# Editing a nanobody against a Mycoplasmopsis DnaJ domain

The target is a DnaJ domain-containing protein from Mycoplasmopsis, possibly just one domain of it, and the binder is a 115-residue nanobody. All structures and binding outcomes here come from computation, not measurement.

Target sequence: MSTKRDYYEILGVNKNATEKEIKTAYRSLAKQYHPDKLKDGTSDQKMKELNEAYEILSNSEKRNIYDKYGHDAAKW

Starting nanobody: QVQLQESGGGLVQAGGSLRLSCAVSGIIVSTAVMYWYRQAPGKQRELVAIIDLLDMTLYADSAKGRFTISRDNTKNTVYLQMDNLKPEDTAVYYCNAFRSGRNYWGQGTQVTVSS

The predicted pose of the binder on its target:
């Protein structure tokens, strides 16, 4: 059962986004996070969600698998 | 088999410096987002520094200008250079790797700053 947000939604980009658009969106969102706002354990989850989205969508092989299987892609 | 091993902690006088190391095995450190956290007795663990997949760095306000996170991909190791140390920096420092939705933690290294 997946309760994870869609990676494209996390980055705020279209499913057809280019690698450059994905990188640009990640950089913009990453600048908005401050470690001091992440002191409690639940706060760093949003930053880790952002980092996971970028890890998967910035790699063409991982992205292709994600596009096919969604959040179950790590099993493949 | 992913293992993170912190080292370089110890006792230091206020105003001094330490360099913490986090030796990583089982994953390539450049493929993970690397974090340093710290936890003082009776306090919540707090995030100190991040180096992400693009080598962008972020710091807690308490660390800005004094601490520097870096990685050495040839040694598969992450560092935290800590300068101008203060007694409030006293804590156990933890290295964390985040990759593929999973967190990997080291055992921590004690940093004690005397006044």
């Amino acid at each position: 059962m997946s309760t994870k947000r869609d990676y494209y939604e996390i980055l705020g980009v279209n499913k057809n986004a280019t690698e450059k658009e994905i990188k640009t969106a990640y950089r913009s969102l990453a600048k908005q996070y401050h470690p001091d706002k992440l002191k409690d354990g639940t706060s760093d989850q949003k930053m880790k969600e952002l980092n996971e989205a970028y890890e998967i969508l910035s790699n063409s092989e991982k992205r292709n698998i994600y596009d096919k299987y969604g959040h179950d892609a790590a099993k493949w | 088999q992913v293992q993170l091993q912190e080292s370089g902690g110890g006792l230091v006088q206020a105003g001094g410096s330490l360099r913490l190391s986090c030796a990583v095995s089982g994953i390539i450190v450049s493929t993970a987002v690397m974090y340093w956290y710290r936890q003082a007795p009776g306090k919540q663990r707090e995030l100190v520094a991040i180096i992400d997949l693009l080598d962008m760095t972020l710091y807690a306000d308490s660390a800005k200008g004094r601490f520097t996170i870096s990685r050495d991909n040839t040694k598969n190791t992450v560092y935290l250079q800590m300068d101008n140390l203060k007694p409030e920096d006293t804590a156990v420092y933890y290295c964390n790797a985040f990759r593929s939705g999973r967190n990997y933690w080291g055992q921590g290294t004690q940093v004690t700053v005397s006044s």

Numbering is sequential along each chain, not by an antibody scheme.

The starting design sits on a largely helical surface. Its CDR2 loop covers the target's Lys23, Tyr26, Arg27 and Tyr54, while CDR1 meets the target's Lys48 and Asn51. CDR3 reaches the target's Lys48, Glu52 and Glu55, and the framework touches the target's Pro35, Asp36 and Asp44. Each trial edits the running best, initially this design.

## Trial 1

What do Tyr59Ile/Phe98Ser/Ser100Ala do in CDR2 and CDR3?

Result: The variant is predicted to bind far more weakly. Phe98 packs against the target's Lys48 and Glu52, whereas serine only grazes that lysine. Ala100 keeps a backbone hydrogen bond to the target's Glu55 but lacks serine's second bond. These losses probably outweigh Ile59's new backbone hydrogen bond to the target's His34.

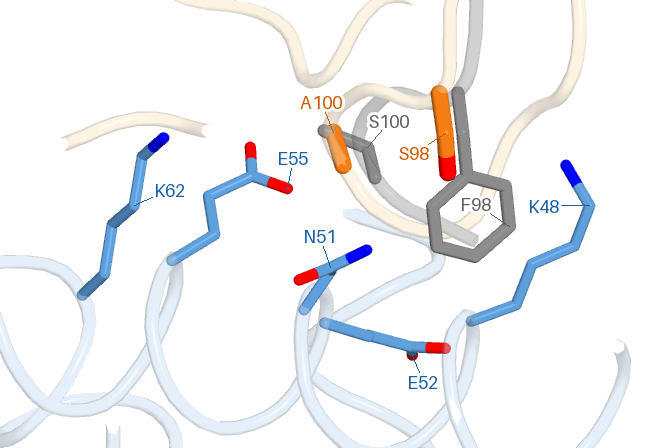
Ser100Ala and Phe98Ser near the target's Lys48, Glu52 and Glu55, with old side chains gray, new ones orange and target residues blue. Throughout, dashed lines are the polar contacts of just the one model drawn; a bond that most other predictions lack is treated as absent in the text.

## Trial 2

How does the design take three larger side chains, Leu54Phe/Ser100Asn/Gly101Lys?

Result: The edits are predicted to be severely damaging, and no reliable pose emerges. In the running best, Leu54 nestles among the target's Lys23, Tyr26 and Tyr54, and Ser100 hydrogen-bonds to the target's Glu55. Added bulk may crowd either spot.

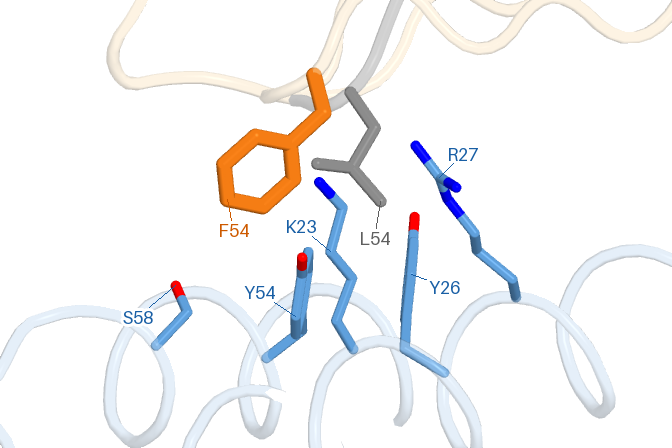
Leu54Phe with the target's Lys23, Tyr26, Arg27 and Tyr54.

## Trial 3

What about Leu54Met/Tyr59Asp, both in CDR2?

Result: This pair is predicted to bind more weakly. Flexible Met54 keeps leucine's partners and adds the target's Arg27, while Asp59, like the tyrosine, only skims the target near Pro35. The contacts do not explain the decline.

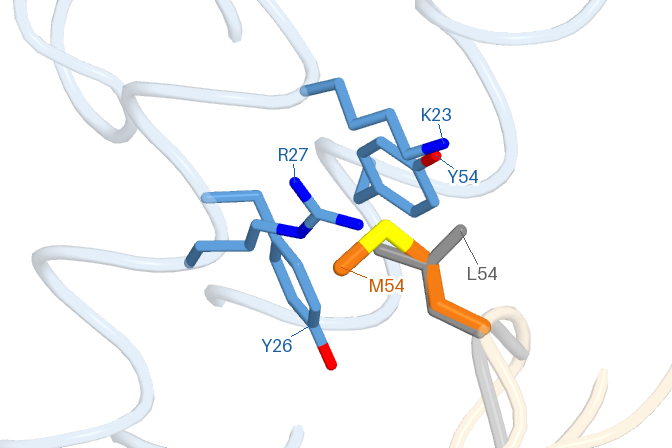
Leu54Met with the target's Lys23, Tyr26, Arg27 and Tyr54.

## Trial 4

What follows from Tyr35Val/Tyr59Ile/Gly101Tyr, one edit per loop?

Result: Predicted binding is much weaker, with no dependable placement. Valine can probably match neither Tyr35's reach to the target's Lys48 nor its hydrogen bond to the target's Asn51. Tyr101 also puts a large ring where glycine just brushes the target's Glu52.

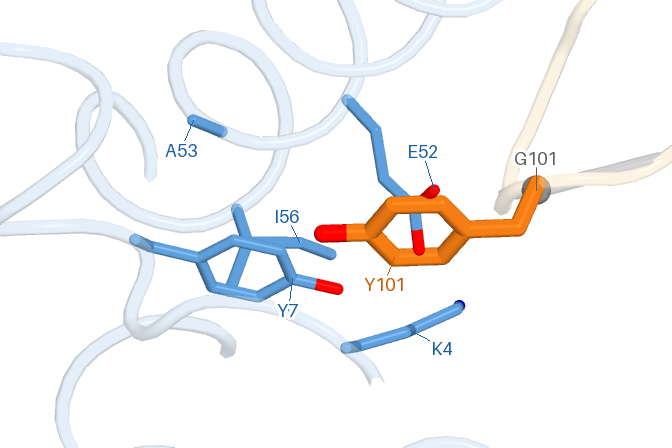
Gly101Tyr, laid onto the earlier design's pose, near the target's Glu52, Ala53 and Ile56.

## Trial 5

Tyr35Phe/Phe98Tyr removes one ring hydroxyl and adds another. How does that fare?

Result: The exchange is predicted to be damaging. Both rings still pack on the target's Lys48, but position 35 loses its hydrogen bond to the target's Asn51 as Tyr98 gains one to the target's Glu52. The binder's Ile50 and Asn103 also lose packing, so the new bond apparently falls short of compensating.

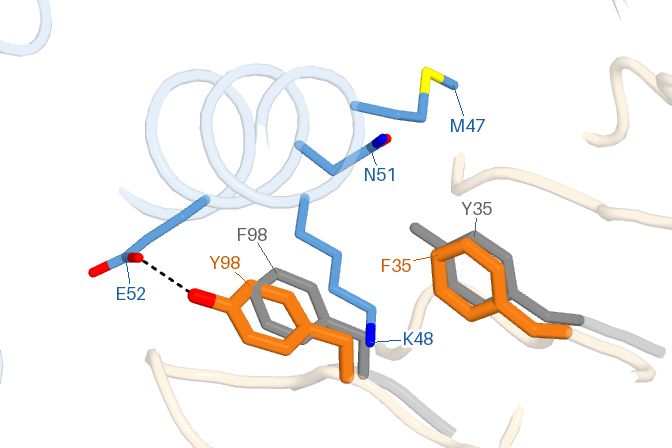
Phe98Tyr and Tyr35Phe with the target's Met47, Lys48, Asn51 and Glu52.

## Trial 6

What happens with Val33His/Asp52Met/Phe98Lys?

Result: The design is predicted to bind far more weakly, and its position is uncertain. Methionine cannot reproduce Asp52's hydrogen bond to the target's Tyr26. Histidine may crowd Val33's contact with the target's Asn51, and Lys98 could be repelled by the target's Lys48.

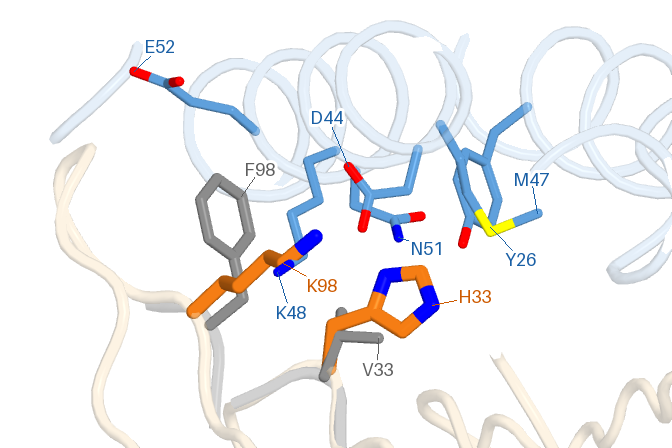
Phe98Lys and Val33His, laid onto the earlier design's pose, near the target's Lys48, Asn51 and Glu52.

## Trial 7

How does Val33Thr/Asp52Tyr/Leu54Val compare?

Result: A large loss of binding is predicted, without a trustworthy pose. Threonine roughly preserves Val33's shape, but tyrosine is much bulkier than Asp52 beside the target's Tyr26. Val54 may be too short to span the target's Lys23 and Tyr54 as leucine does.

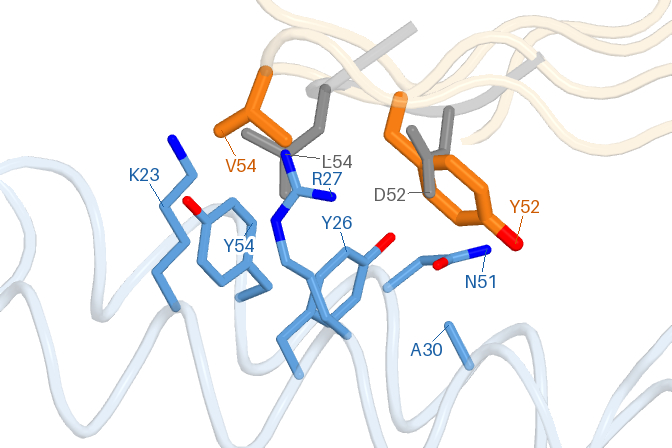
Leu54Val and Asp52Tyr with the target's Lys23, Tyr26 and Tyr54.

## Trial 8

What do Leu58Ser/Arg99Val/Asn103Glu change in CDR2 and CDR3?

Result: The variant is predicted to bind more tightly and becomes the running best, carrying all three edits forward. Ser58 trades leucine's packing on the target's Pro35 for packing and a hydrogen bond with the target's His34. Glu103 turns a neutral hydrogen bond to the target's Lys48 into a salt bridge, while position 99 stays peripheral. Both new polar pairings plausibly help, though neither is tested alone.

The pose also shifts. The binder's Tyr35 and Leu47 now pack on the target's Lys37, and Ile50 on the target's His34. Tyr35 gives up its packing on the target's Lys48 and its bond to the target's Asn51, and the binder's Tyr37 loses its bond to the target's Asp44.

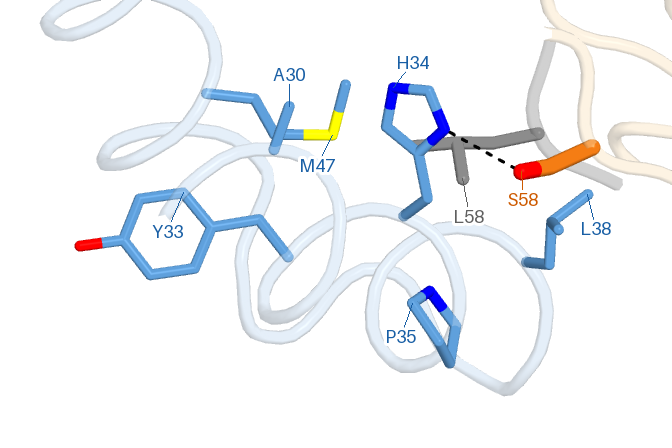
Leu58Ser with the target's His34, Pro35 and Leu38.

## Trial 9

What is the effect of two charges in CDR1, Val33Arg/Tyr35Glu?

Result: They are predicted to be highly damaging, leaving no credible pose. In the running best, Val33 packs on the target's Asn51, and Tyr35 on the target's Lys37 and Met47. Charged groups are costly to strip of water and may suit these packed positions poorly.

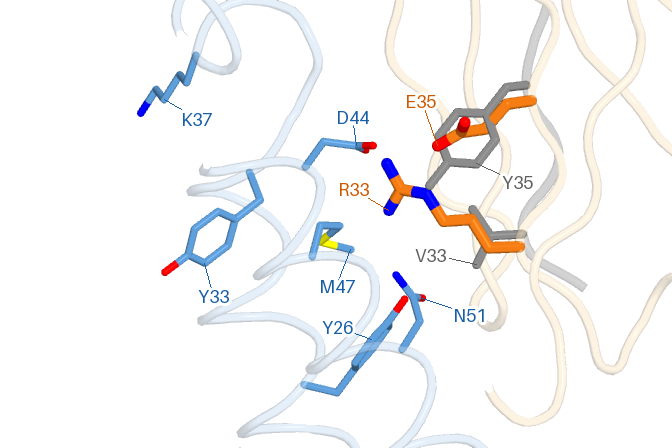
Val33Arg and Tyr35Glu with the target's Lys37, Met47 and Asn51.

## Trial 10

How do two conservative edits, Asp52Asn/Phe98Tyr, play out?

Result: Together they are predicted to bind more weakly. Asp52 hydrogen-bonds to the target's His34 and packs on it and Tyr26, whereas Asn52 keeps only the Tyr26 packing. Tyr98 gains a bond to the target's Glu52 but stops packing on the target's Asn51. The binder slides from the target's His34 and Lys37 toward Pro35, suggesting that the carboxylate helps hold the pose.

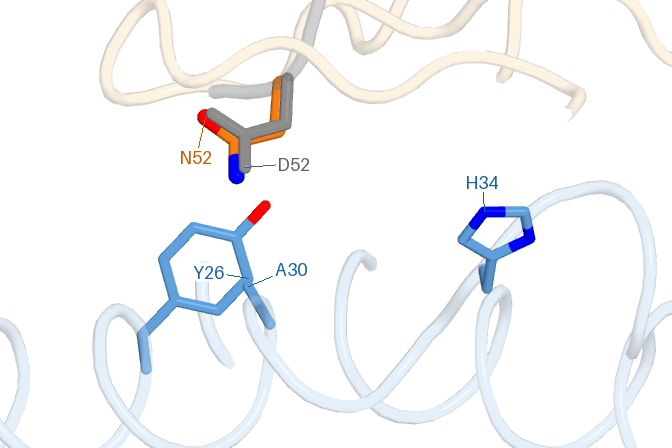
Asp52Asn with the target's Tyr26, Ala30 and His34.

## Trial 11

What comes of Asp52Tyr/Tyr59Phe in CDR2?

Result: Predicted binding drops sharply, and the complex cannot be modelled reliably. Tyr59 only grazes the target's Leu38, so the likelier cause is a large ring replacing the compact aspartate between the target's Tyr26 and His34.

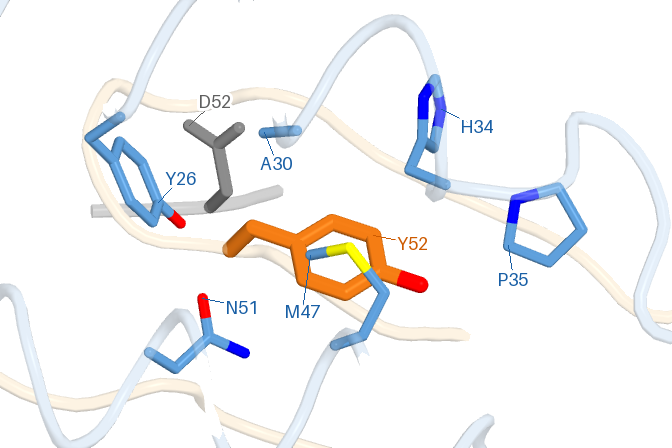
Asp52Tyr with the target's Tyr26, Ala30 and His34.

## Trial 12

What if CDR2 takes three small polar residues, Ile50Ser/Leu53Asn/Tyr59Asn?

Result: The variant is predicted to bind much more weakly and finds no clear pose. Ile50 packs on the target's His34 and Leu38, and Leu53 on the target's Tyr26, Asn51 and Tyr54. The replacements probably cover both patches less well.

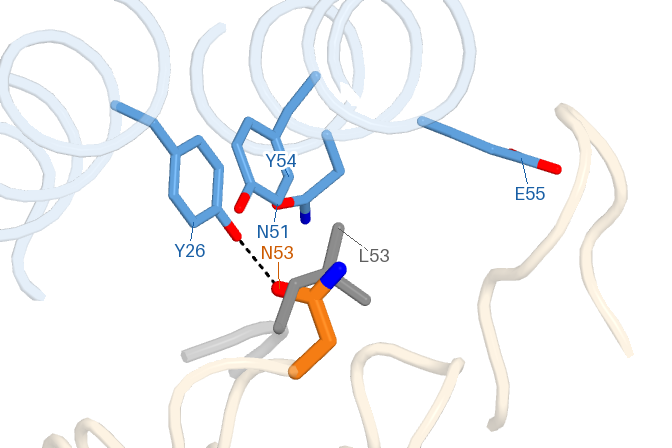
Leu53Asn with the target's Tyr26, Asn51 and Tyr54.

## Trial 13

How do two phenylalanines, Tyr35Phe/Leu53Phe, fare?

Result: They are predicted to be strongly damaging. Phe53 extends leucine's packing to the target's Glu55 but loses the backbone hydrogen bond to the target's Tyr26. Phe35 keeps the target's Met47 but not Lys37. The pose moves, pulling Ile50 off the target's His34 and Leu38, so extra packing at one site seems to come at a cost elsewhere.

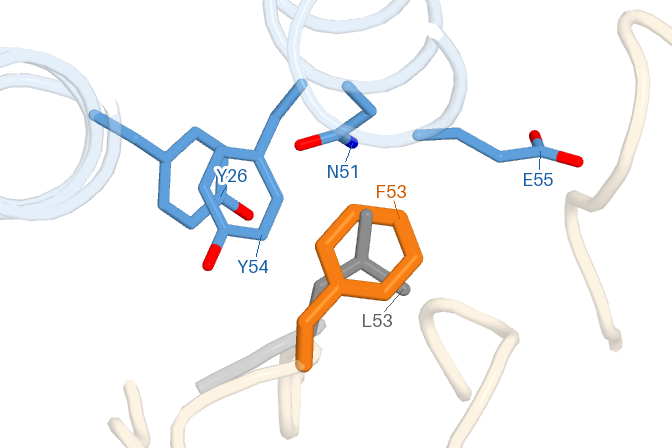
Leu53Phe with the target's Tyr26, Asn51, Tyr54 and Glu55.

## Trial 14

What does Ile50Leu/Leu53Thr/Ser58Gly do to CDR2?

Result: Far weaker binding is predicted. Thr53 loses leucine's packing and backbone bond, merely brushing the target's Tyr54, and Gly58 has no hydroxyl for the target's His34. In the shifted pose, Leu50 rests on the target's Pro35 and Met47 instead of His34 and Leu38. Hydrogen bonds regained by the binder's Tyr35 and Tyr37 apparently cannot compensate.

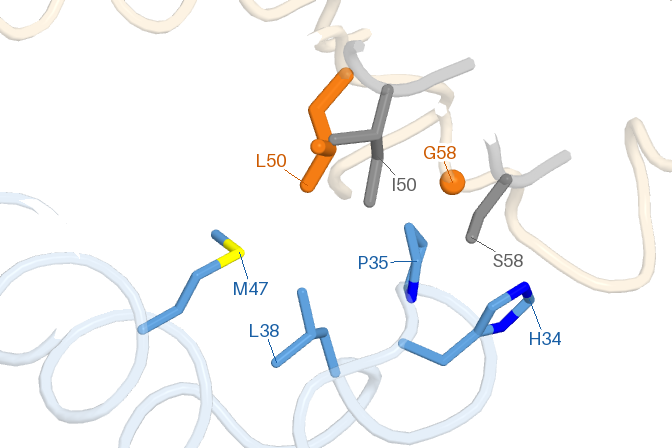
Ile50Leu and Ser58Gly with the target's His34, Pro35, Leu38 and Met47.

## Trial 15

What about the neighboring edits Asp52Gln/Leu53Pro?

Result: This design is predicted to bind far more weakly. Gln52 hydrogen-bonds to the target's Tyr26 rather than His34. Pro53 still packs on the target's Tyr26 and Tyr54, but loses the backbone hydrogen bond and the contact with the target's Asn51. The pose slips off the target's His34 and Lys37, perhaps because two anchors go at once.

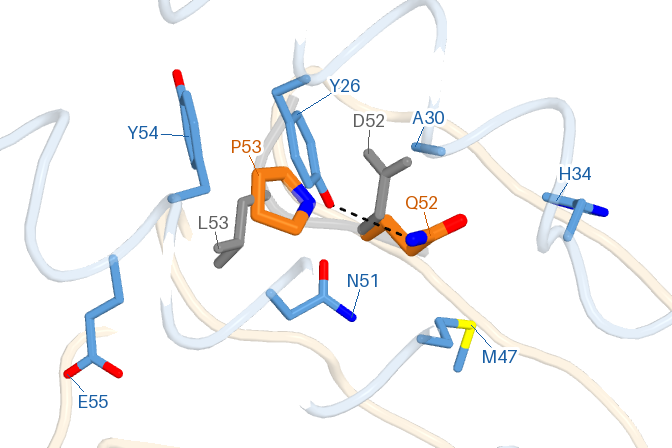
Asp52Gln and Leu53Pro with the target's Tyr26, His34, Asn51 and Tyr54.

## Trial 16

What happens when Leu53His/Phe98Glu replaces two nonpolar side chains?

Result: The pair is predicted to be advantageous, and both edits enter the running best. His53 retains all of leucine's contacts and adds a hydrogen bond to the backbone of the target's Asn51. Glu98 keeps phenylalanine's packing on the target's Lys48 and Asn51 and also hydrogen-bonds to that asparagine. The binder's Glu103 gains packing on the same lysine. Adding polar bonds without giving up packing is the likely benefit, though the two edits' shares are unknown.

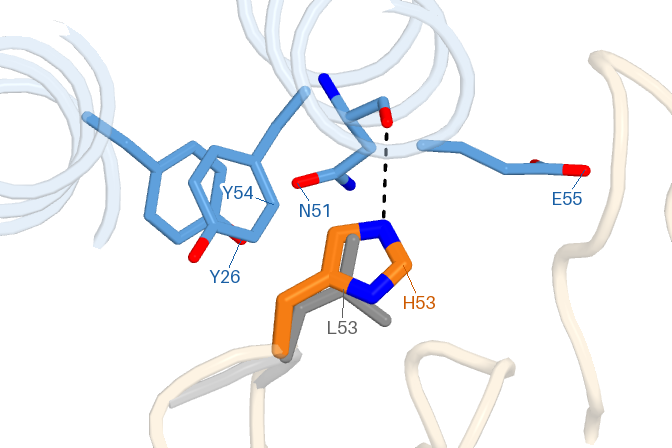
Leu53His with the target's Tyr26, Asn51 and Tyr54.

## Trial 17

How does the design respond to Tyr35Ala/Tyr59Arg/Val99Phe?

Result: The edits are predicted to be very damaging, and the pose is unresolved. Tyr35 in the running best packs on the target's Lys37 and Met47 and again hydrogen-bonds to the target's Asn51. Alanine is too small for that role, a likely cause since positions 59 and 99 hardly contact the target.

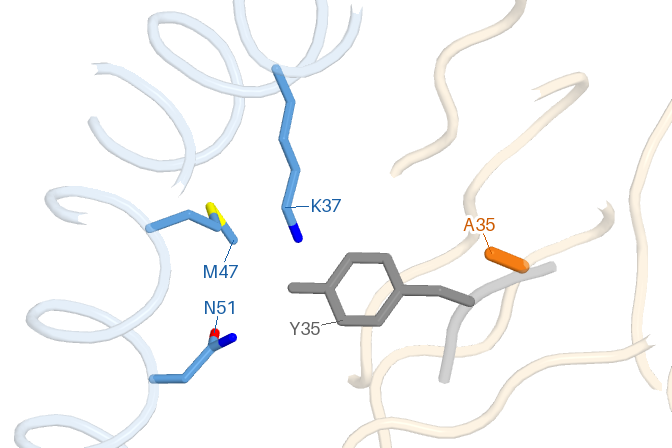
Tyr35Ala with the target's Lys37, Met47 and Asn51.

## Trial 18

What results from shortening two CDR2 side chains with Ile50Val/His53Asn?

Result: The variant is predicted to bind much more weakly, with no convincing pose. Valine offers the target's His34 and Leu38 one carbon less than isoleucine. Asparagine can hydrogen-bond, but probably cannot match the histidine ring's packing on the target's Tyr26 and Tyr54.

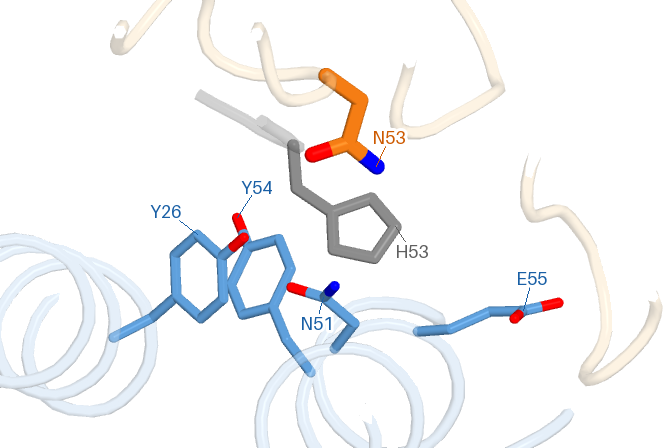
His53Asn with the target's Tyr26, Asn51 and Tyr54.

## The overall best

The best design comes from trial 16 and carries Leu53His/Leu58Ser/Phe98Glu/Arg99Val/Asn103Glu. It is predicted to bind far more tightly than the start, with a confidently modelled interface.

Final nanobody: QVQLQESGGGLVQAGGSLRLSCAVSGIIVSTAVMYWYRQAPGKQRELVAIIDHLDMTSYADSAKGRFTISRDNTKNTVYLQMDNLKPEDTAVYYCNAEVSGREYWGQGTQVTVSS

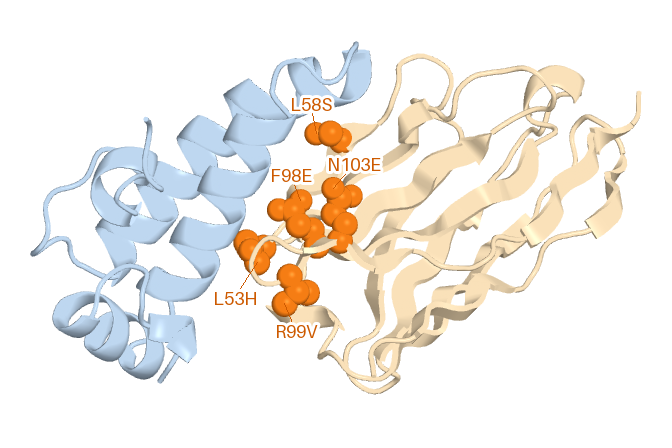
The whole final complex, with the target pale blue, the binder pale orange and the side chains that differ from the start as orange spheres.

## What does this target want from a binder?

Every trial combines edits, so preferences at single positions are inferences.

In CDR2, the predictions favor compact Asp52 and Ser58 hydrogen-bonding to the target's His34, with Ile50 packing on the target's His34 and Leu38. His53 suits the patch formed by the target's Tyr26, Asn51 and Tyr54 because it both packs and hydrogen-bonds. Nonpolar Leu54 and Met56 cover the adjoining surface around the target's Arg27.

In CDR1, they favor small, nonpolar Val33 and the ring and hydroxyl of Tyr35, both meeting the target's Asn51. Tyr35 shares the target's Lys37 with framework Leu47. In CDR3, they favor acidic Glu98 and Glu103 around the target's Lys48, and Ser100's hydroxyl at the target's Glu55.

The predictions disfavor enlarging or neutralizing binder position 52, replacing Tyr35, shrinking positions 50 or 53, and putting charges in CDR1. Above all, they favor new polar contacts that preserve the packing on the target's Tyr26, His34 and Lys37.